# A minibinder against a glycosyl transferase family 28 C-terminal domain-containing protein

The binder covered a largely hydrophobic stretch of the target's C-terminal helix, a neighboring patch formed by shorter helices, and several more polar loops. The target was a glycosyl transferase family 28 C-terminal domain-containing protein from Pseudomonadota, and the binder was a 63-residue design with three helices. All structures and effects on binding were computed, not measured.

Target sequence: MIFVAVGTQFPFDRMIEIIDQWAFERGVSDVVAQVGPSNFKSRAIKTYAYIDPLEFASFQRQAALLIGHAGMGTIIGALEMAKPLVIMPRLARFGEHRNDHQLATTQRFSNKPGIYVAKDKAEMFDLLDRRDELTGSGRDVSATATPQLLQALKDFIAKN

Starting binder: MTRKEKAILAVAKGVSLYLKEMGEPLTEEVIKEAKEILLALLNGEDFPSNFDLDREEIEAYVQ

A model of the two together, with the target as the first chain:
Amino acid sequence: MIFVAVGTQFPFDRMIEIIDQWAFERGVSDVVAQVGPSNFKSRAIKTYAYIDPLEFASFQRQAALLIGHAGMGTIIGALEMAKPLVIMPRLARFGEHRNDHQLATTQRFSNKPGIYVAKDKAEMFDLLDRRDELTGSGRDVSATATPQLLQALKDFIAKN
Amino acid sequence: MTRKEKAILAVAKGVSLYLKEMGEPLTEEVIKEAKEILLALLNGEDFPSNFDLDREEIEAYVQ
């Protein structure tokens, strides 16, 4: 099963359409996508505007492959579950984001084990055609939290 | 772990990853913004996007 998520704030129809086209052309039927506030009508993939957190976590656990935009929450989730993740950056020129920040994110994560970058349709199709070769990182993301920030948040909640 | 402890960890990880990716320092302003995200998550309030965190992934993590 492939699980796709783009968040609930902004649609990412350029990516969703590419994945739907791929699933249609390859006869793949086990793609589930959280597409946000989108009017996109899929041909092959199952779409949801919103997924309840328990069901969202269940889809992530069931998935053999995760696909998402280049957001930090998406990347953390994939690293924690040691699942392969394909990311596509939102681009300002398509009105997908207010700037090209996610493009920088993809460049920084392009060398991370378990993270794969697709900048366009051709790259997405190539990665998805080779999906059985993609592997997760196995890294423990908890080791990346800065102790100072972690302690500040703990102290803040303890005060309340 | 409790829901509060999971939420603290999720926000700390997300903000820390953002700062590392952006090459930005941990400042008092960043800590203030992280506290706002943490309260929004725990209280079910509007979820700020200051660090490009995905609400669905963070909420799923705290289950």

Every substitution was in the binder. Each mutant was made from, and compared with, the best design up to that point, called the parent sequence.

## Ile8→Leu/Leu42→Lys

Ile8, in helix 1, lay against target Leu153, Lys154 and Ile157, and Leu42, in helix 2, also met Ile157. The mutant was predicted to bind about as well as the parent sequence, which was retained. Leu8 kept the same partners, as might be expected of an isomer. Lys42 traded its hydrophobic contact for a hydrogen bond to the backbone of target Asn160, apparently an even exchange.

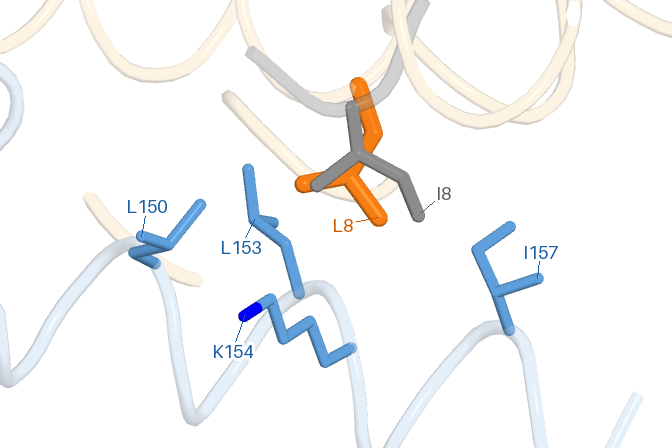
Ile8→Leu beside target Leu150, Leu153, Lys154 and Ile157, with the old side chain in gray, the new one in orange and target residues in blue. In every panel, a dashed line is a polar contact in that particular model; the text counts only contacts that most of the models share.

## Leu17→Phe/Leu26→Trp

Leu17, in helix 1, rested on target Met72, Ile76 and Phe109, while Leu26, in the following loop, touched Gln148 and Leu149. This pair outperformed the starting design in silico and became the parent sequence. Phe17 kept the old partners and also reached Ile75, Leu79 and Ala143, whereas Trp26 stayed on Leu149. The larger ring at position 17 probably filled the hydrophobic patch more fully, although neither substitution was tested alone.

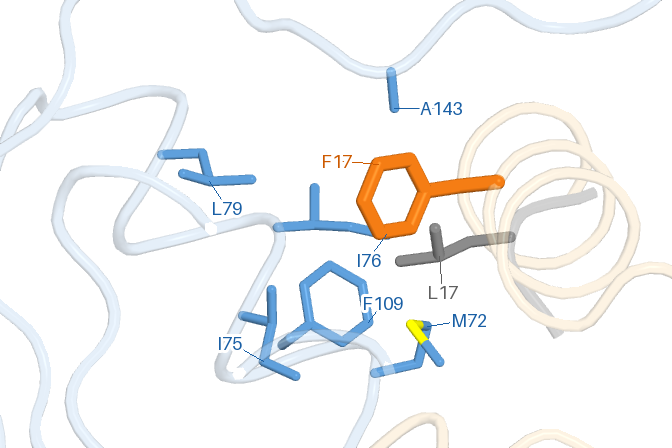
Leu17→Phe among target Met72, Ile75, Ile76, Leu79, Phe109 and Ala143.

## Phe17→Val/Lys35→Gln

Phe17 spanned the target patch around Met72 and Phe109, and Lys35, in helix 2, lay along target Phe156. Predicted binding was far worse, and the mutant was dropped. Val17 reached only Ile76 and Ala143, while Gln35 still touched Phe156. Valine was probably too short for the patch, though the loss of lysine may also have mattered.

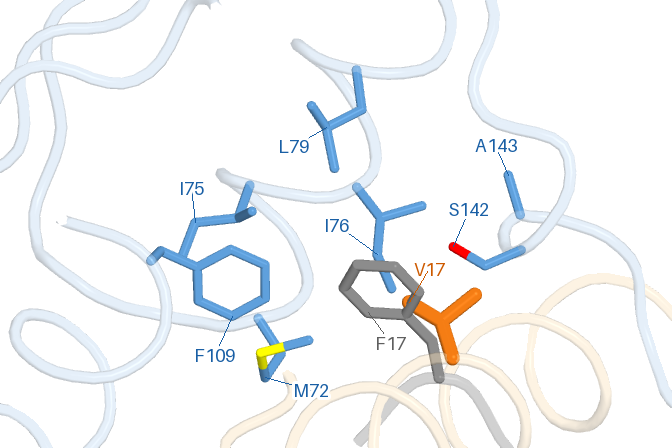
Phe17→Val with target Met72, Ile75, Ile76, Leu79, Phe109 and Ala143.

## Phe51→Leu/Tyr61→Lys

Phe51, in the loop before helix 3, only grazed target Met72, and Tyr61, in helix 3, only grazed Glu80. The mutant underperformed in silico and was set aside. Leu51 remained marginal, and Lys61 formed a salt bridge with Glu80. That gain came with losses elsewhere: binder Phe17 left target Ile75 and Ala143, and binder Glu57 lost its hydrogen bond to Thr74. The two aromatic rings may have helped hold the binder's shape.

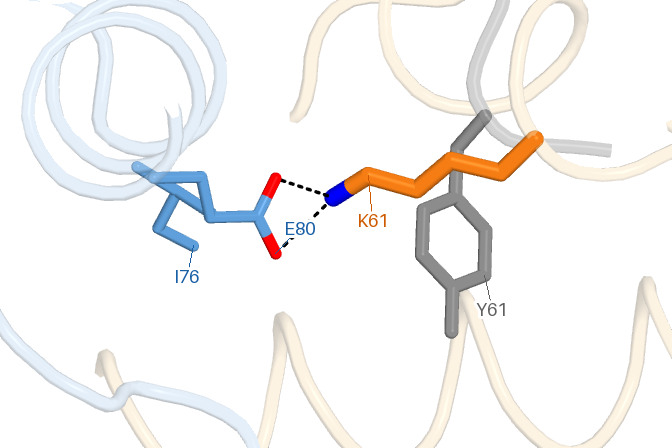
Tyr61→Lys near target Ile76 and Glu80.

## Trp26→Ser/Phe51→Ile

Trp26 covered target Leu149, and Phe51 sat at the fringe of Met72. With both replaced, the binder was predicted to bind far worse, so the parent sequence stood. Neither new residue held a lasting contact, and binder Val11 and Val15 came away from target Leu149 and Leu153 as well. A small polar serine probably left this end of the hydrophobic surface poorly covered.

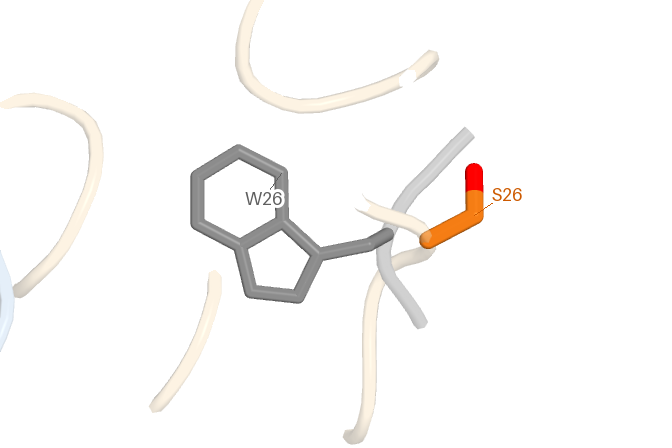
Trp26→Ser, with the old binder overlaid on the new pose and no target residue near enough to draw.

## Ala34→Ile/Asp54→Pro

Ala34, in helix 2, brushed target Leu149 and Leu153, and Asp54, in the loop leading into helix 3, hydrogen-bonded to His69. The mutant underperformed by a wide margin in silico and was discarded. It could not be placed reliably on the target, so its contacts were unknown. Proline cannot reproduce the aspartate's side-chain hydrogen bond, and isoleucine may have crowded a space that suited alanine.

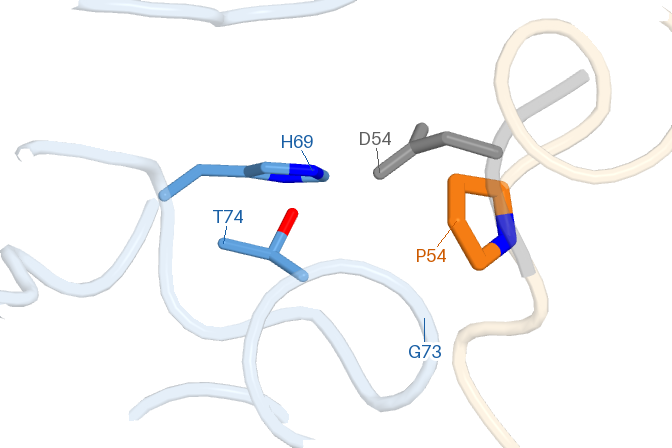
Asp54→Pro beside target His69, Gly73 and Thr74.

## Phe17→Pro/Asp54→Gln

Phe17 occupied the hydrophobic patch around target Ile76, and Asp54 was bonded to His69. This combination was predicted to bind far worse and was not kept. No dependable binding mode emerged. Proline removed the ring and would be expected to distort helix 1, while glutamine is longer than aspartate and lacks its charge. Either could have been responsible.

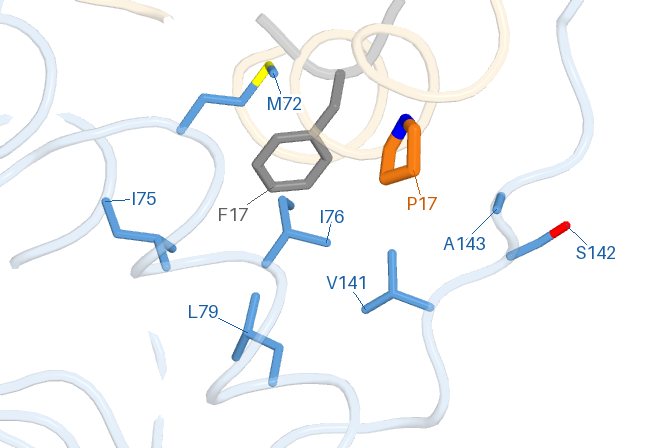
Phe17→Pro with target Met72, Ile75, Ile76, Leu79 and Ala143.

## Ser16→Ala/Ser49→Ala

Ser16, in helix 1, touched target Ala145 and hydrogen-bonded to the backbone of Thr146; Ser49, in a loop, skimmed Arg98. In silico, the mutant underperformed the parent sequence, which stayed in place. Ala16 lay against Thr144 and Ala145 but had no hydroxyl to offer, and Ala49 remained peripheral. The missing hydrogen bond was the likeliest cost.

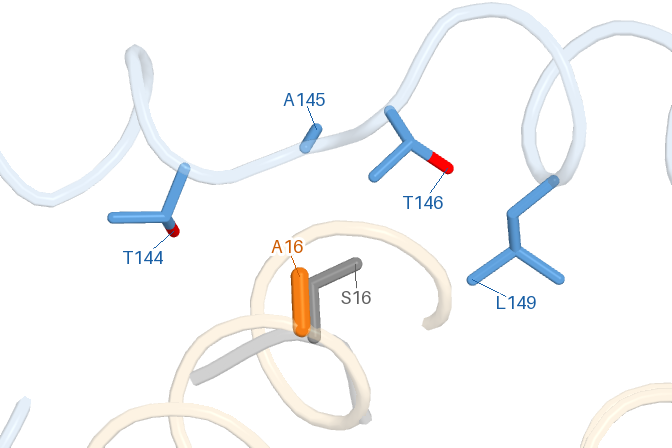
Ser16→Ala beside target Thr144, Ala145, Thr146 and Leu149.

## Lys13→Ala/Lys35→Val

Lys13, in helix 1, formed a salt bridge with target Glu80 and lay across Ala143 and Ala145, while Lys35 leaned on Phe156. The mutant was predicted to bind much worse and went no further. Ala13 touched only Thr144, and Val35 kept Phe156. Binder Phe17 also lost Ile75, Ile76 and Leu79, suggesting that the salt bridge had helped seat helix 1 on the hydrophobic patch.

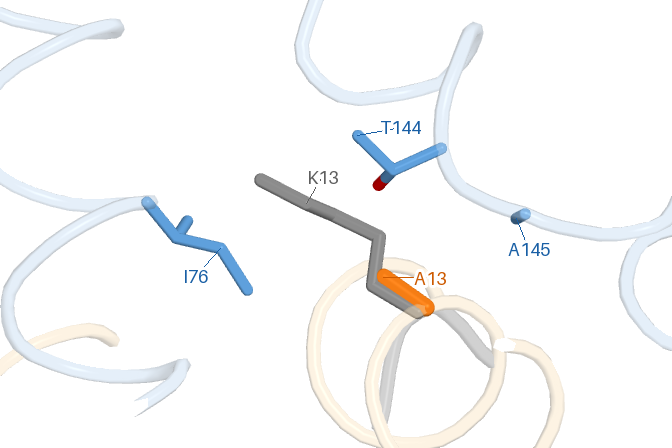
Lys13→Ala near target Ile76, Thr144 and Ala145, with the old binder overlaid on the new pose.

## Lys20→Ser/Phe51→Leu

Lys20, in helix 1, had no persistent partner on the target, and Phe51 made only glancing contact with Met72. The pair underperformed in silico and was not carried forward. Ser20 likewise found no partner, and Leu51 stayed marginal, so their contacts did not explain the result. Leu51 had now appeared in two poorer mutants, hinting at a structural role for the phenylalanine.

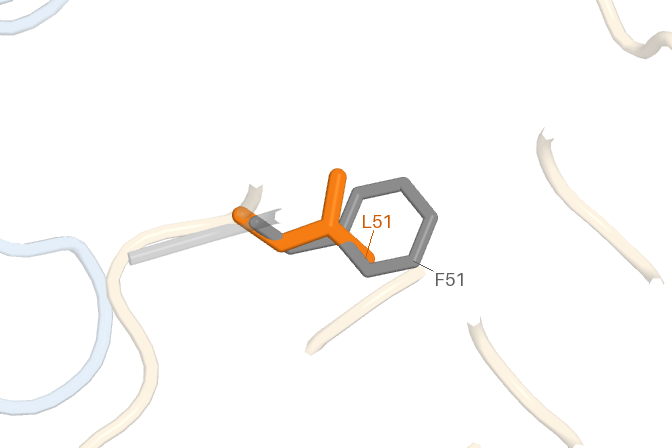
Phe51→Leu, with no target residue near enough to draw.

## Leu38→Ile/Asp52→Lys

Leu38, in helix 2, sat on target Leu153 and Ile157. Asp52, in the loop before helix 3, touched Gly71 and made a backbone-to-backbone hydrogen bond with Met72. Binding was predicted to be far worse, leaving the parent sequence unchanged. The model gave no trustworthy complex. A long, positive lysine may have fitted badly where the loop ran close to the target, and β-branched isoleucine may have disturbed helix 2.

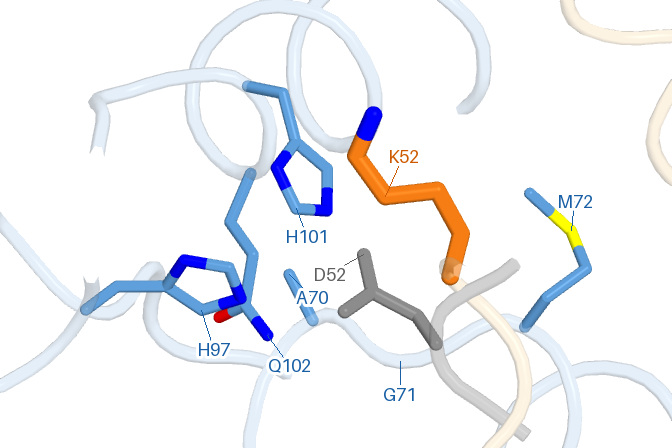
Asp52→Lys near target Gly71, Met72, His97, His101 and Gln102, with the mutant overlaid on the earlier design's pose.

## Lys35→Phe/Leu53→Ser

Lys35 flanked target Phe156, and the loop residue Leu53 rested against Met72. The mutant heavily underperformed in silico and was dropped. Its position on the target was too uncertain to read contacts from. Serine plausibly removed hydrophobic support from the loop, but an effect of the rigid ring at position 35 could not be excluded.

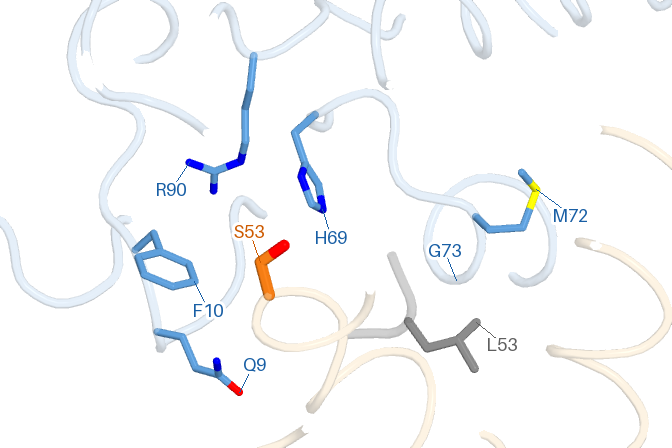
Leu53→Ser near target Gln9, Phe10, His69, Met72 and Gly73, with the mutant overlaid on the earlier design's pose.

## Lys13→Tyr/Asp54→Ser

Lys13 paired with target Glu80, and Asp54 with His69. Replacing both gave a mutant predicted to bind far worse, and it was rejected. It had no well-defined placement on the target. Tyrosine cannot form the salt bridge, and the shorter, neutral serine may not have held His69, so separate polar anchors were probably lost together.

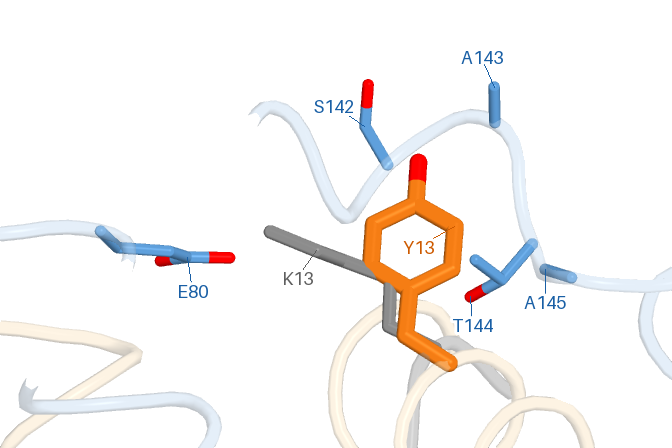
Lys13→Tyr beside target Glu80 and the loop from Ser142 to Ala145.

## Ala10→Tyr/Pro48→Tyr

Neither Ala10, in helix 1, nor Pro48, in the loop after helix 2, was in regular contact with the target. The mutant was predicted to bind better and became the parent sequence. Tyr48 settled against target Gln9, Phe10, His97 and Arg98 and hydrogen-bonded to His97, while Tyr10 merely grazed Gly73. Aromatic rings pack well against such side chains, so Tyr48 was the likelier contributor, though it was not tested alone.

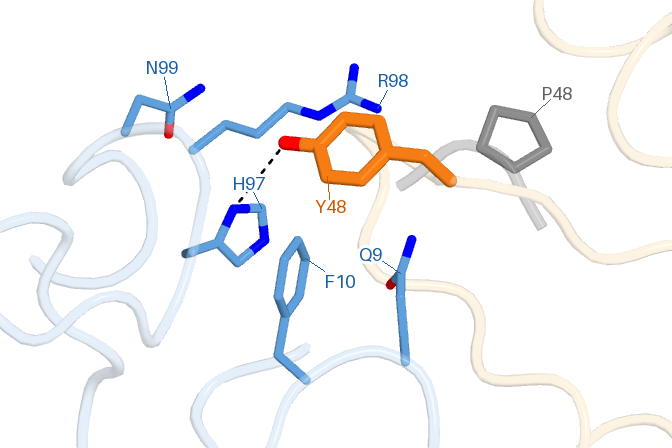
Pro48→Tyr among target Gln9, Phe10, His97, Arg98 and Asn99.

## Leu9→Asn/Trp26→Leu

Leu9, in helix 1, lightly touched target Leu150, and Trp26 lay on Thr146 and Leu149. This mutant outperformed the parent sequence in silico and replaced it. Asn9 stayed peripheral, the restored Leu26 met Gln148 and Leu149, and binder Ala34 came to rest on Leu153. Leucine may have let helix 2 sit closer than tryptophan did, but the contacts changed little and the share due to Asn9 was unknown.

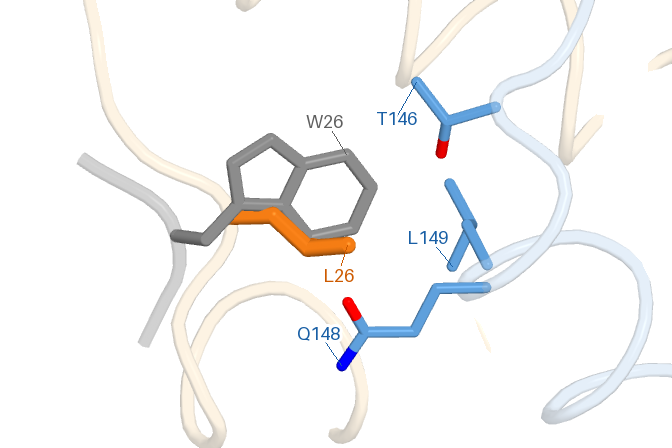
Trp26→Leu beside target Thr146, Gln148 and Leu149.

## Ala12→Gly/Lys35→Gln

Ala12, in helix 1, fitted against target Leu150, and Lys35 ran along Leu153 and Phe156. The mutant was predicted to bind far worse and was not adopted. Gly12 made only faint contacts, and binder Ile8 lost Ile157. Gln35 kept Phe156 and hydrogen-bonded to the backbone of Ala152, but left Leu153. Glycine removes a packing methyl group and tends to weaken helices, which may have compounded the loss of lysine.

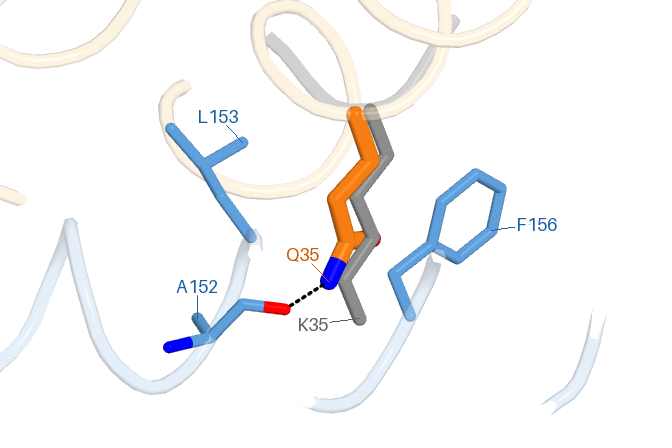
Lys35→Gln beside target Ala152, Leu153 and Phe156.

## Lys13→Ser/Leu26→Val

Lys13 formed its salt bridge with target Glu80 and touched Ala143 and Thr144, while Leu26 covered Gln148 and Leu149. In silico, the pair underperformed by a large margin, and the parent sequence was kept. Ser13 only skimmed the target loop from Val141 to Ala145, and Val26 reached Gln148 alone. Both side chains were probably too short, and serine also lacked the charge to pair with Glu80.

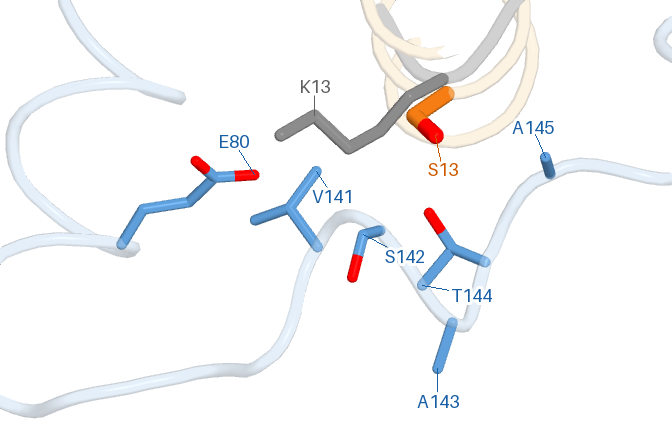
Lys13→Ser near target Glu80 and the loop from Val141 to Ala145.

## Leu26→Ala/Tyr48→Phe

Leu26 lay over target Gln148 and Leu149, and Tyr48 over Phe10, His97 and Arg98. The mutant was predicted to bind worse and was set aside. Ala26 no longer held the target, and Phe48 kept His97 and Arg98 but lost Phe10. Reduced hydrophobic coverage at both sites was a plausible cause, and the value of the tyrosine hydroxyl could not be separated out.

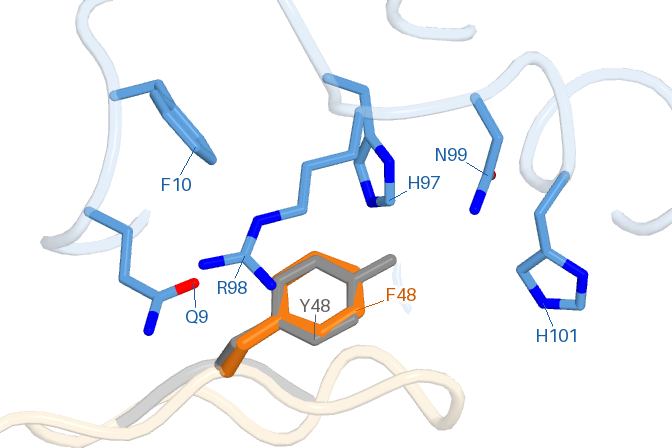
Tyr48→Phe among target Gln9, Phe10, His97, Arg98 and His101.

## The resulting design

The best design carried Leu9→Asn/Ala10→Tyr/Leu17→Phe/Pro48→Tyr, with position 26 back at leucine. It was predicted to bind far better than the starting binder, with a confidently modelled interface.

Final binder: MTRKEKAINYVAKGVSFYLKEMGEPLTEEVIKEAKEILLALLNGEDFYSNFDLDREEIEAYVQ

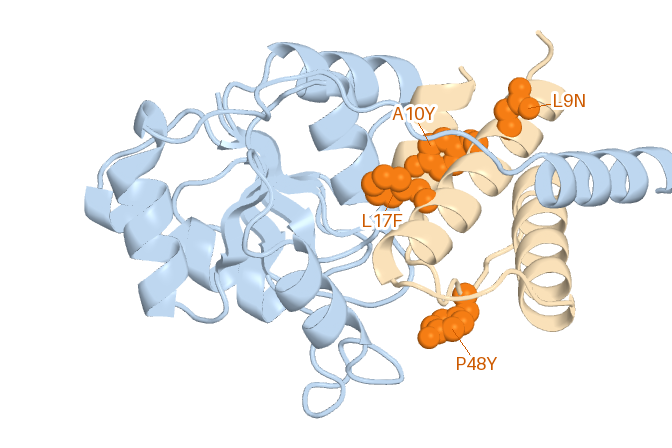
The final complex, with the target in pale blue, the binder in pale orange and side chains that differ from the start as orange spheres.

## What the predictions favored on this target

Along the target's C-terminal helix, from Leu149 to Ile157, the predictions favored hydrophobic cover from binder Ile8, Val11, Ala12, Val15, Leu38 and Leu39. Position 26 needed a sizeable nonpolar side chain, with leucine in the best design. Aromatic rings were favored at binder position 17, against target Met72, Ile76 and Phe109, and at position 48, against Phe10, His97 and Arg98.

The favored polar anchors were binder Lys13 with target Glu80, Ser16 with the Thr146 backbone, and Asp54 with His69. In the final model, binder Asp52 also hydrogen-bonded to target His97, His101 and Gln102, and binder Glu57 to Thr74. Every mutant that replaced binder Lys13, Lys35, Phe51 or Asp54 was predicted to bind worse, although each carried a second substitution that could share the blame.

The predictions argued against small side chains at binder positions 17 and 26, proline or glycine within helix 1, and a positive charge at position 52. They also argued against giving up established contacts for a new salt bridge or hydrogen bond at the edge of the interface.